Biochemist: What is the starting design, and how does it sit?

The target, a START-like domain-containing protein from Bacteroidota: MKGSGRNERKVELEYQVNTSPGVLFKRLSTPSGLSEWFANDVNLAGNVFTFMWDGDSKKAELVDKKENKFVRFRWISDKNEAQHHFAFKVTRDELTGEVSLTVTEEINEEEDIDEVISLWNYQIGELKRLIGA

The starting nanobody: QVQLQESGGGLVEAGGSLRLSCLGSGLSSSILVRGWFRQAPGKEREFVASIFTVDDSTNYADSVKGRFTISRDNAKNTVYLQMSSLKPEDTAVYYCAGRPPHIWAVWGQGTQVTVSS

A model of the two together, with the target as the first chain:
Amino acid sequence: MKGSGRNERKVELEYQVNTSPGVLFKRLSTPSGLSEWFANDVNLAGNVFTFMWDGDSKKAELVDKKENKFVRFRWISDKNEAQHHFAFKVTRDELTGEVSLTVTEEINEEEDIDEVISLWNYQIGELKRLIGA
Amino acid sequence: QVQLQESGGGLVEAGGSLRLSCLGSGLSSSILVRGWFRQAPGKEREFVASIFTVDDSTNYADSVKGRFTISRDNAKNTVYLQMSSLKPEDTAVYYCAGRPPHIWAVWGQGTQVTVSS
């Protein structure tokens, strides 16, 4: 079932992750953390992350961050693509202690929303296995 | 080093069929999607079809739906594009590609498909 992402140029996905916000946030916001699940390798120079997959790479600028709360990136492209953002948001229910991860990504007209959702579901599944959640 | 190799392109009459093959070698497990793109002279490269290697679900550009079928043979590390009911506007260089998340990172050299009227 497609949620709010149907016919929109943006996906927003929420996952329950059974871990502390700090453990989760390190995997979302640091080169070493992201290299464990998001990309094969990750380098950081200044505020620019370079994510590497199979001998090619894609760069993103860290544009906003609040420790243990969220991190927002902007894809950098030398093509005439819009400057699309993606973000991770960590929330904790103060009554139950349950931790949620919200993934947001802006997508271009040629990208299939269902495919993007499937890829995020796979990647977040790998993250949860990594951290035992 | 070339990790994807297309074959099967050629000249075909309108209404005909053609099957493209894309042999992969040395591909990492992070290649979750295999697909086809095409580029006609003077135009930007456009998406044609893709297959998600986890569950074999497929996606097609509207211009080819019902006429083209993507499939794969995991044992041979090969992806196919079966093209039917070909039209002159399908004339292009066809590229196969592999996608880890967020980027189409691996590309073949391309194979020419020419559809005569």

Structural biologist: All structures and binding outcomes here are computational estimates, not measurements. Numbering is sequential along each chain, not by antibody convention. The nanobody's CDR3 sets H102 among target F38, W53, W75 and W120, while its R99 pairs with target E111 and E115. CDR1 and CDR2 cover the target's helical S118, L119 and Y122.

Biochemist: How does the first trial, S30T+F52Y+P100L in the nanobody, fare?

Structural biologist: S30 grazes target N40 and D54, F52 meets target S118, and P100 rests on target W53. The combination is predicted to diminish binding sharply. No reliable pose emerges, so no single mutation can be blamed.

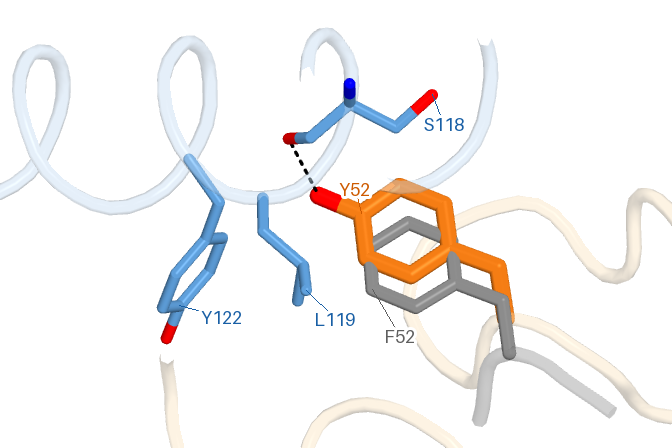
F52Y near target S118, L119 and Y122, with the old side chain gray, the new orange and target residues blue. In every panel, a dashed line is a polar contact in that particular model; the description keeps to bonds found in a majority of the models.

Biochemist: What about S30R+F52K+I103E?

Structural biologist: Besides S30 and F52, this replaces I103, which lies against target W53 and K58. It is predicted to be deleterious. The pose is uncertain, but charges may suit those two hydrophobic positions poorly.

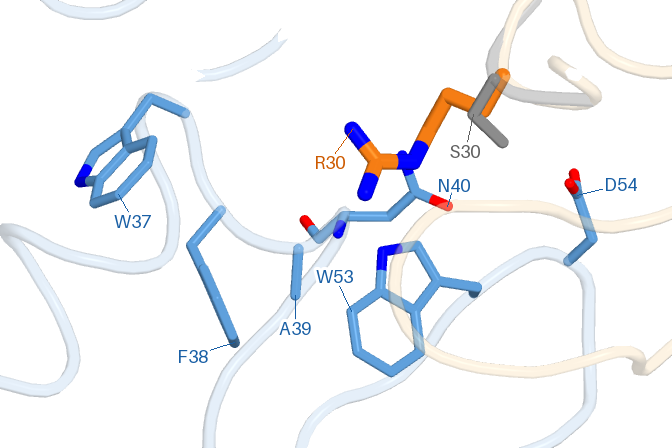
S30R, laid onto the earlier pose, near target N40, W53 and D54.

Biochemist: And I31Q+P101R?

Structural biologist: I31 only brushes target D54, while P101 contacts target Q123. A large loss of binding is predicted, with no dependable pose to explain it.

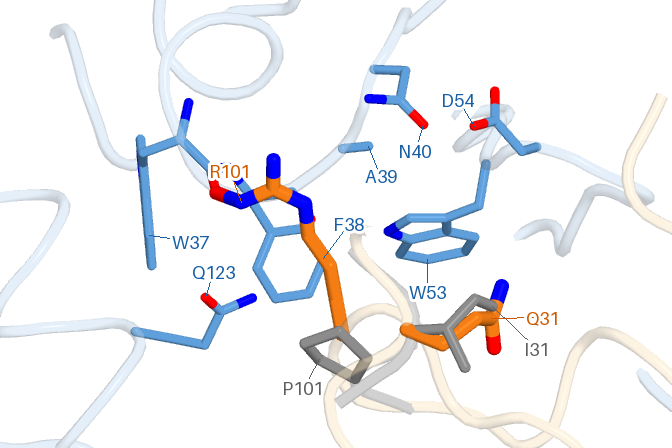
P101R and I31Q near target W53, D54 and Q123.

Biochemist: What does S30V+R99Q do?

Structural biologist: It alters the peripheral S30 along with R99, which has both salt bridges and touches target L119. The pair is predicted to be strongly deleterious. Its placement is unresolved, though losing the positive charge beside two glutamates is a plausible cause.

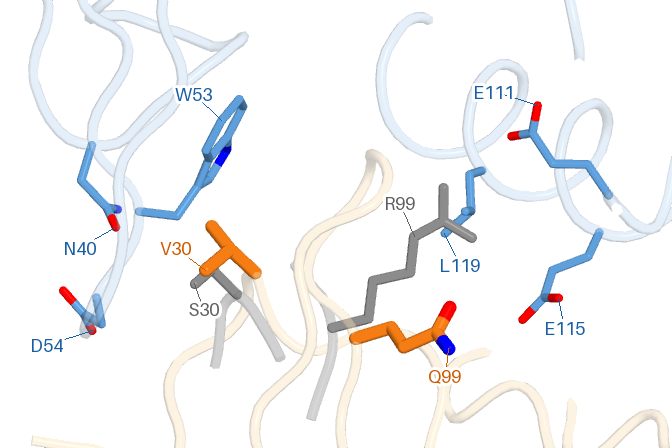
R99Q and S30V with target N40, E111, E115 and L119.

Biochemist: And I103F alone?

Structural biologist: Replacing the isoleucine against target W53 and K58 is predicted to boost binding greatly. Phenylalanine keeps both contacts and adds target D56 and S57, probably because its broad ring covers more of the strand. Binder S30 also gains a hydrogen bond to target N40. This becomes the working design.

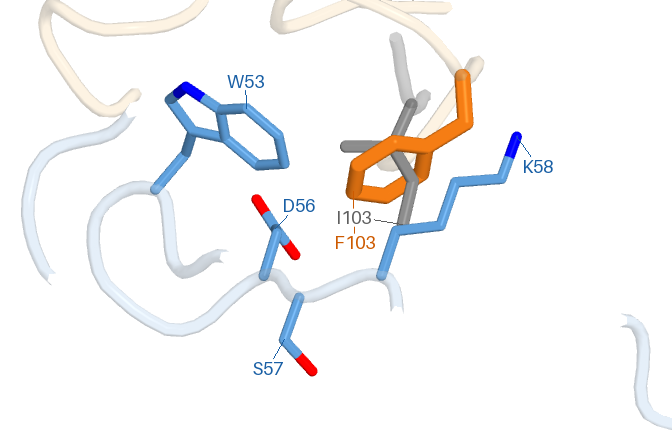
I103F against target W53, D56, S57 and K58.

Biochemist: What happens with P101Q on that background?

Structural biologist: P101 now touches target W53 as well as Q123. Glutamine is predicted to diminish binding severely. No trustworthy pose results; perhaps proline's rigidity holds CDR3 in shape.

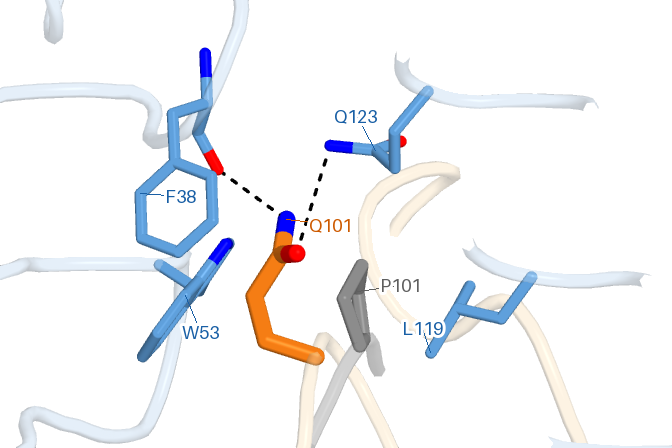
P101Q near target W53 and Q123.

Biochemist: How about P101S+F103I?

Structural biologist: This changes the same proline and returns the ring spanning target W53 and D56 to K58 to isoleucine. It is predicted to be highly deleterious. Contacts cannot be assigned, but the result fits the earlier trials at both positions.

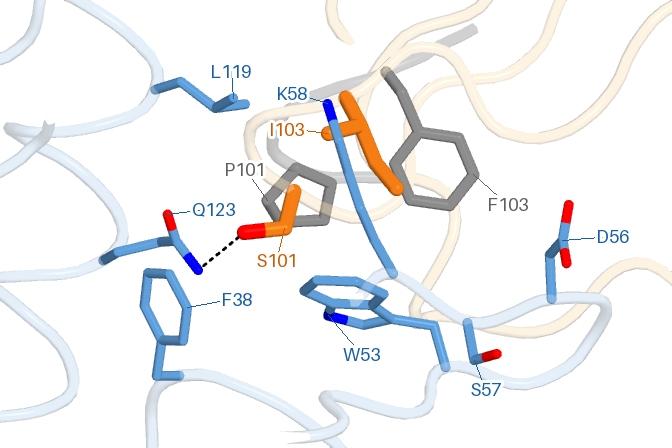
F103I and P101S near target W53, K58 and Q123.

Biochemist: And P101S+F103K?

Structural biologist: The same contacts are at stake, and predicted binding again falls steeply, without a settled pose. Lysine might be repelled by target K58, although the shared P101S could account for both outcomes.

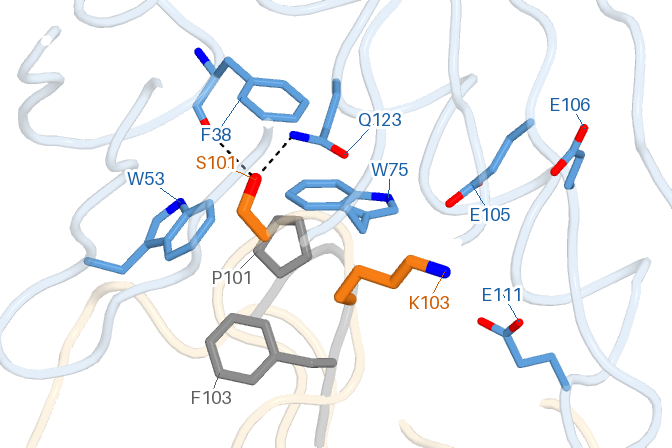
F103K and P101S with target F38, W53, W75 and Q123.

Biochemist: What comes of V33Y+P100T?

Structural biologist: V33 sits on target E115 and L119, and P100 on target W53. The mutations are predicted to diminish binding. Both replacements keep those partners, but binder H102 loses its backbone hydrogen bond to target K58, and binder F52 and A105 lose target Y122 and D56, respectively. That suggests a shifted fit.

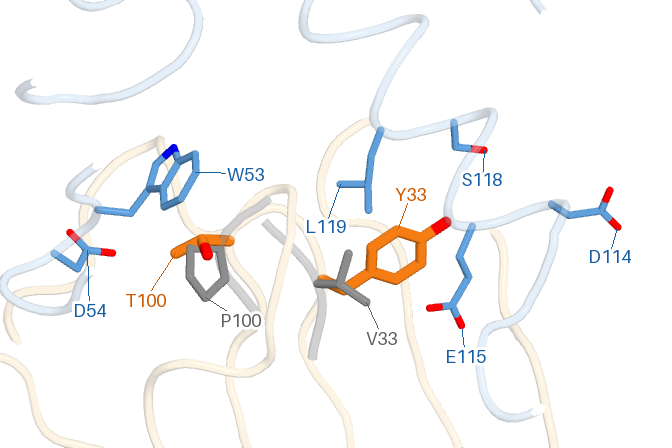
V33Y and P100T near target W53, E115 and L119.

Biochemist: What about A105N?

Structural biologist: A105 rests against target D56. Asparagine is predicted to be very deleterious. There is no reliable pose, but space here may be limited.

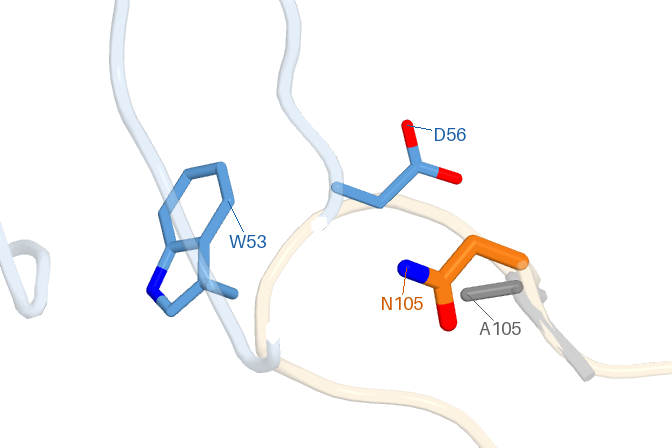
A105N beside target W53 and D56.

Biochemist: And S28T?

Structural biologist: S28 touches and hydrogen-bonds to target D54. The mutation is predicted to be neutral. Threonine makes the same contacts, presumably because it keeps a hydroxyl. The working design still carries only I103F.

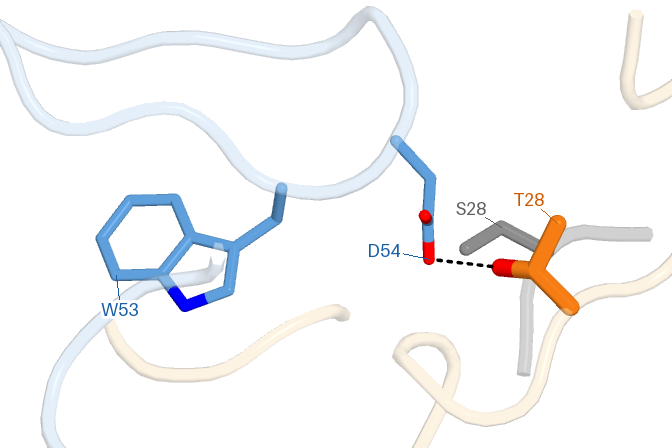
S28T beside target W53 and D54.

Biochemist: How does S28T+P100Y fare?

Structural biologist: That same swap accompanies replacement of the proline on target W53. Together they are predicted to boost binding, and both enter the working design. Y100 lies against target W53, D54 and D56, hydrogen-bonding to the W53 backbone and to D56. Since S28T alone appears neutral, tyrosine's ring and hydroxyl probably supply the gain.

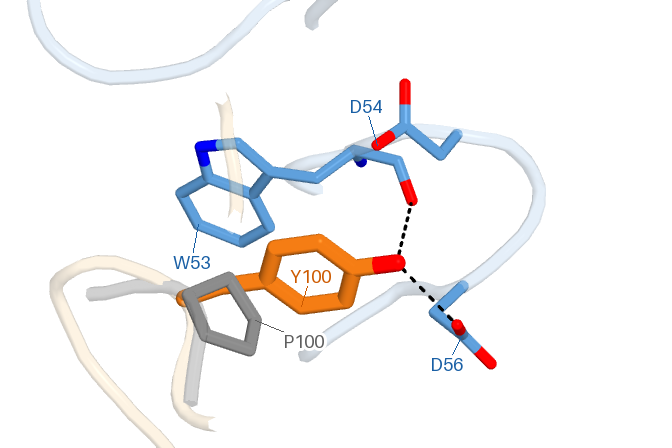
P100Y with target W53, D54 and D56.

Biochemist: What about T53L+V54P+A105S?

Structural biologist: Binder T53 has no consistent partner, binder V54 touches target Y122, and A105 meets target D56. The set is predicted to be beneficial and is carried forward. In the binder, L53 still lacks a partner, P54 keeps target Y122, and S105 hydrogen-bonds to target D56. Binder R99 regains its salt bridge to target E115, while framework contacts with target E110 disappear. A small hydroxyl may suit the aspartate, but its contribution is not isolated.

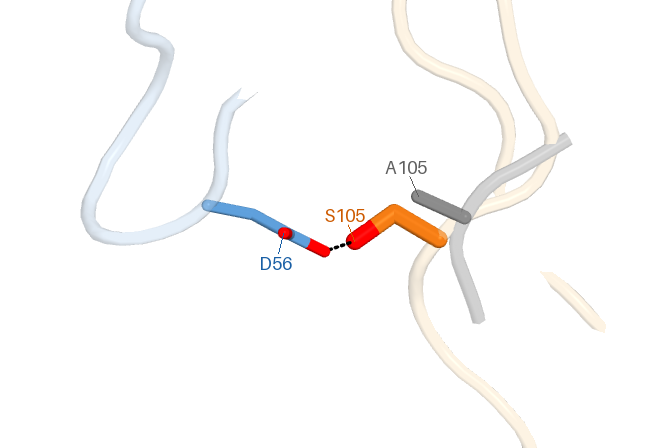
A105S beside target D56.

Biochemist: And H102M+F103M?

Structural biologist: H102 occupies the target's aromatic cluster and hydrogen-bonds to its Q123; F103 covers the neighbouring strand. The methionines are predicted to diminish binding. They keep the same packing partners, but the Q123 bond is gone. That loss, or a preference for flat rings, could explain it.

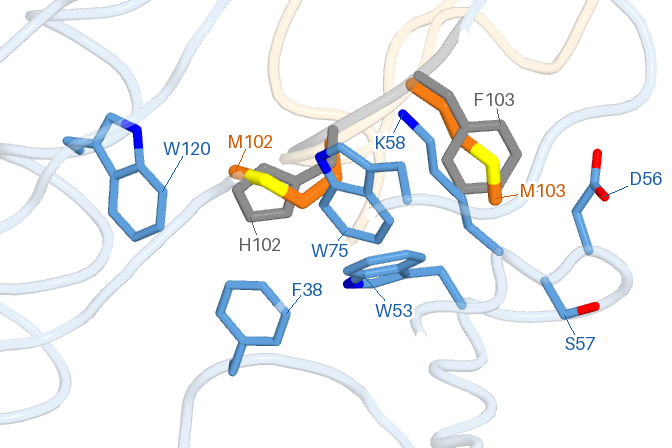
H102M and F103M among target F38, W53, K58, W75 and W120.

Biochemist: What does V33A+F52L+Y100G do?

Structural biologist: In the working design, V33 touches target E115, F52 covers target S118 and L119, and Y100 contacts target W53 and now hydrogen-bonds to target D54. The trio is predicted to be strongly deleterious. L52 keeps its partners, but A33 and G100 hardly reach the target. Binder T28 and R99 also lose bonds to target D54 and E115, respectively. The smaller residues probably leave the interface underfilled.

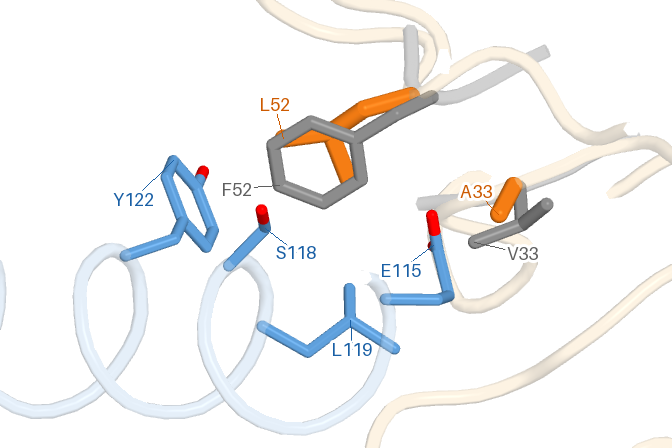
F52L and V33A near target E115, S118 and L119.

Biochemist: How about L32K+S50A?

Structural biologist: L32 lies on target L119 and Y122, and S50 hydrogen-bonds to target E115. Binding is predicted to diminish. K32 retains both contacts and adds a hydrogen bond to Y122, whereas A50 loses the E115 bond. Either the missing hydroxyl or a charge on a hydrophobic patch could be responsible.

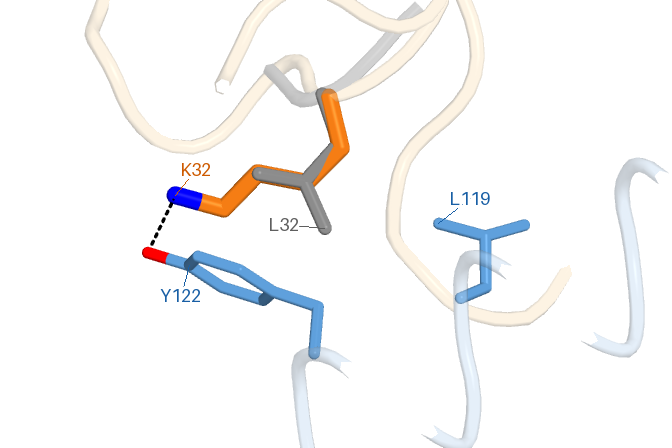
L32K against target L119 and Y122.

Biochemist: And S30F?

Structural biologist: S30 hydrogen-bonds to target N40. Phenylalanine is predicted to be deleterious. It touches target A39, N40 and W53, but that packing apparently cannot repay the lost bond.

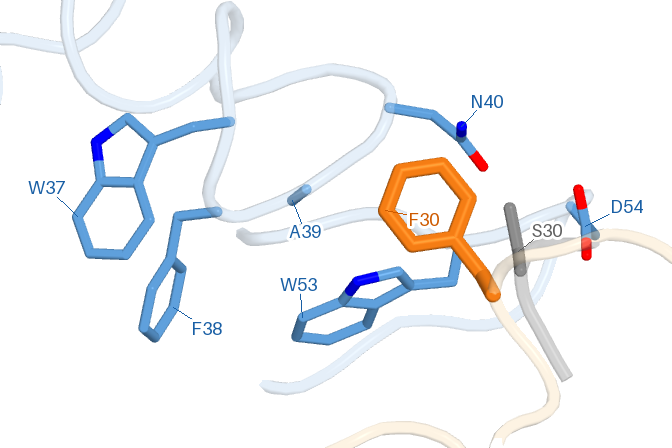
S30F near target A39, N40 and W53.

Biochemist: What happens with S50Y+F103N?

Structural biologist: These replace the serine bonded to target E115 and the ring over target W53 and its adjoining strand. They are predicted to diminish binding greatly. Y50 hydrogen-bonds to target D112 and the E115 backbone, but binder V33 and N59 lose their contacts, and N103 merely skims target D56. Losing the ring probably matters, though tyrosine may also crowd its neighbours.

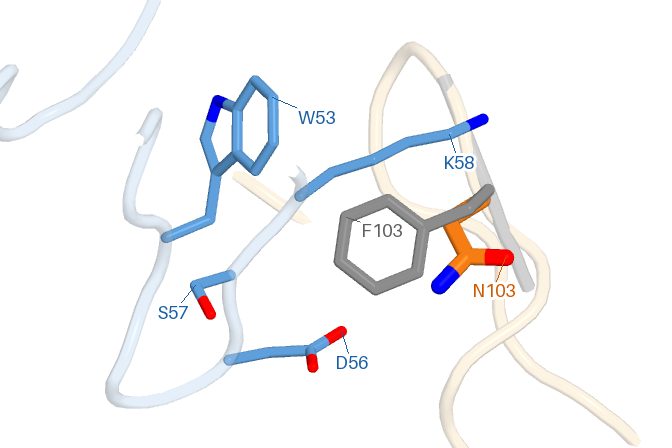
F103N near target W53, D56, S57 and K58.

Biochemist: Which design is best overall?

Structural biologist: The one carrying S28T+T53L+V54P+P100Y+I103F+A105S. It is predicted to bind far better than the start, with a confidently modelled interface.

Its sequence: QVQLQESGGGLVEAGGSLRLSCLGSGLTSSILVRGWFRQAPGKEREFVASIFLPDDSTNYADSVKGRFTISRDNAKNTVYLQMSSLKPEDTAVYYCAGRYPHFWSVWGQGTQVTVSS

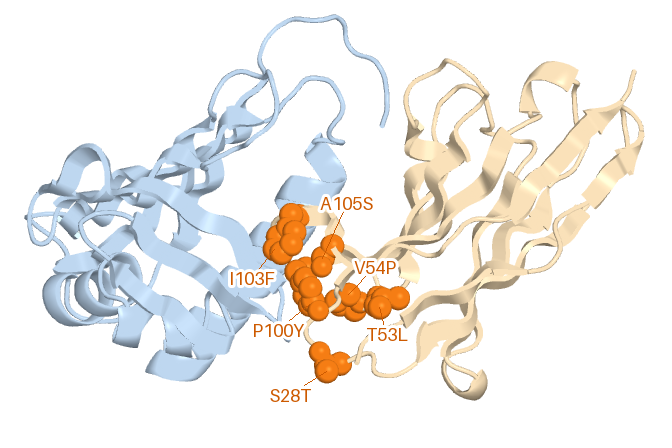
The final complex, with the target pale blue, the binder pale orange and side chains differing from the start as orange spheres.

Biochemist: So what does this target want from a binder?

Structural biologist: The predictions favor a ring-rich CDR3 around target W53: tyrosine at binder position 100, proline at 101, histidine at 102 in the aromatic cluster, and phenylalanine at 103 along the strand. They favor keeping binder R99 by target E111 and E115, and hydrophobic binder residues at 32, 33 and 52 against the helix. Small hydroxyl side chains at binder 28, 30, 50 and 105 pair with target D54, N40, E115 and D56, respectively.

They disfavor replacing binder P101, or placing phenylalanine at 30 or asparagine at 105. Charging or shrinking the packing residues also looks unfavorable, though that evidence comes from combined mutations.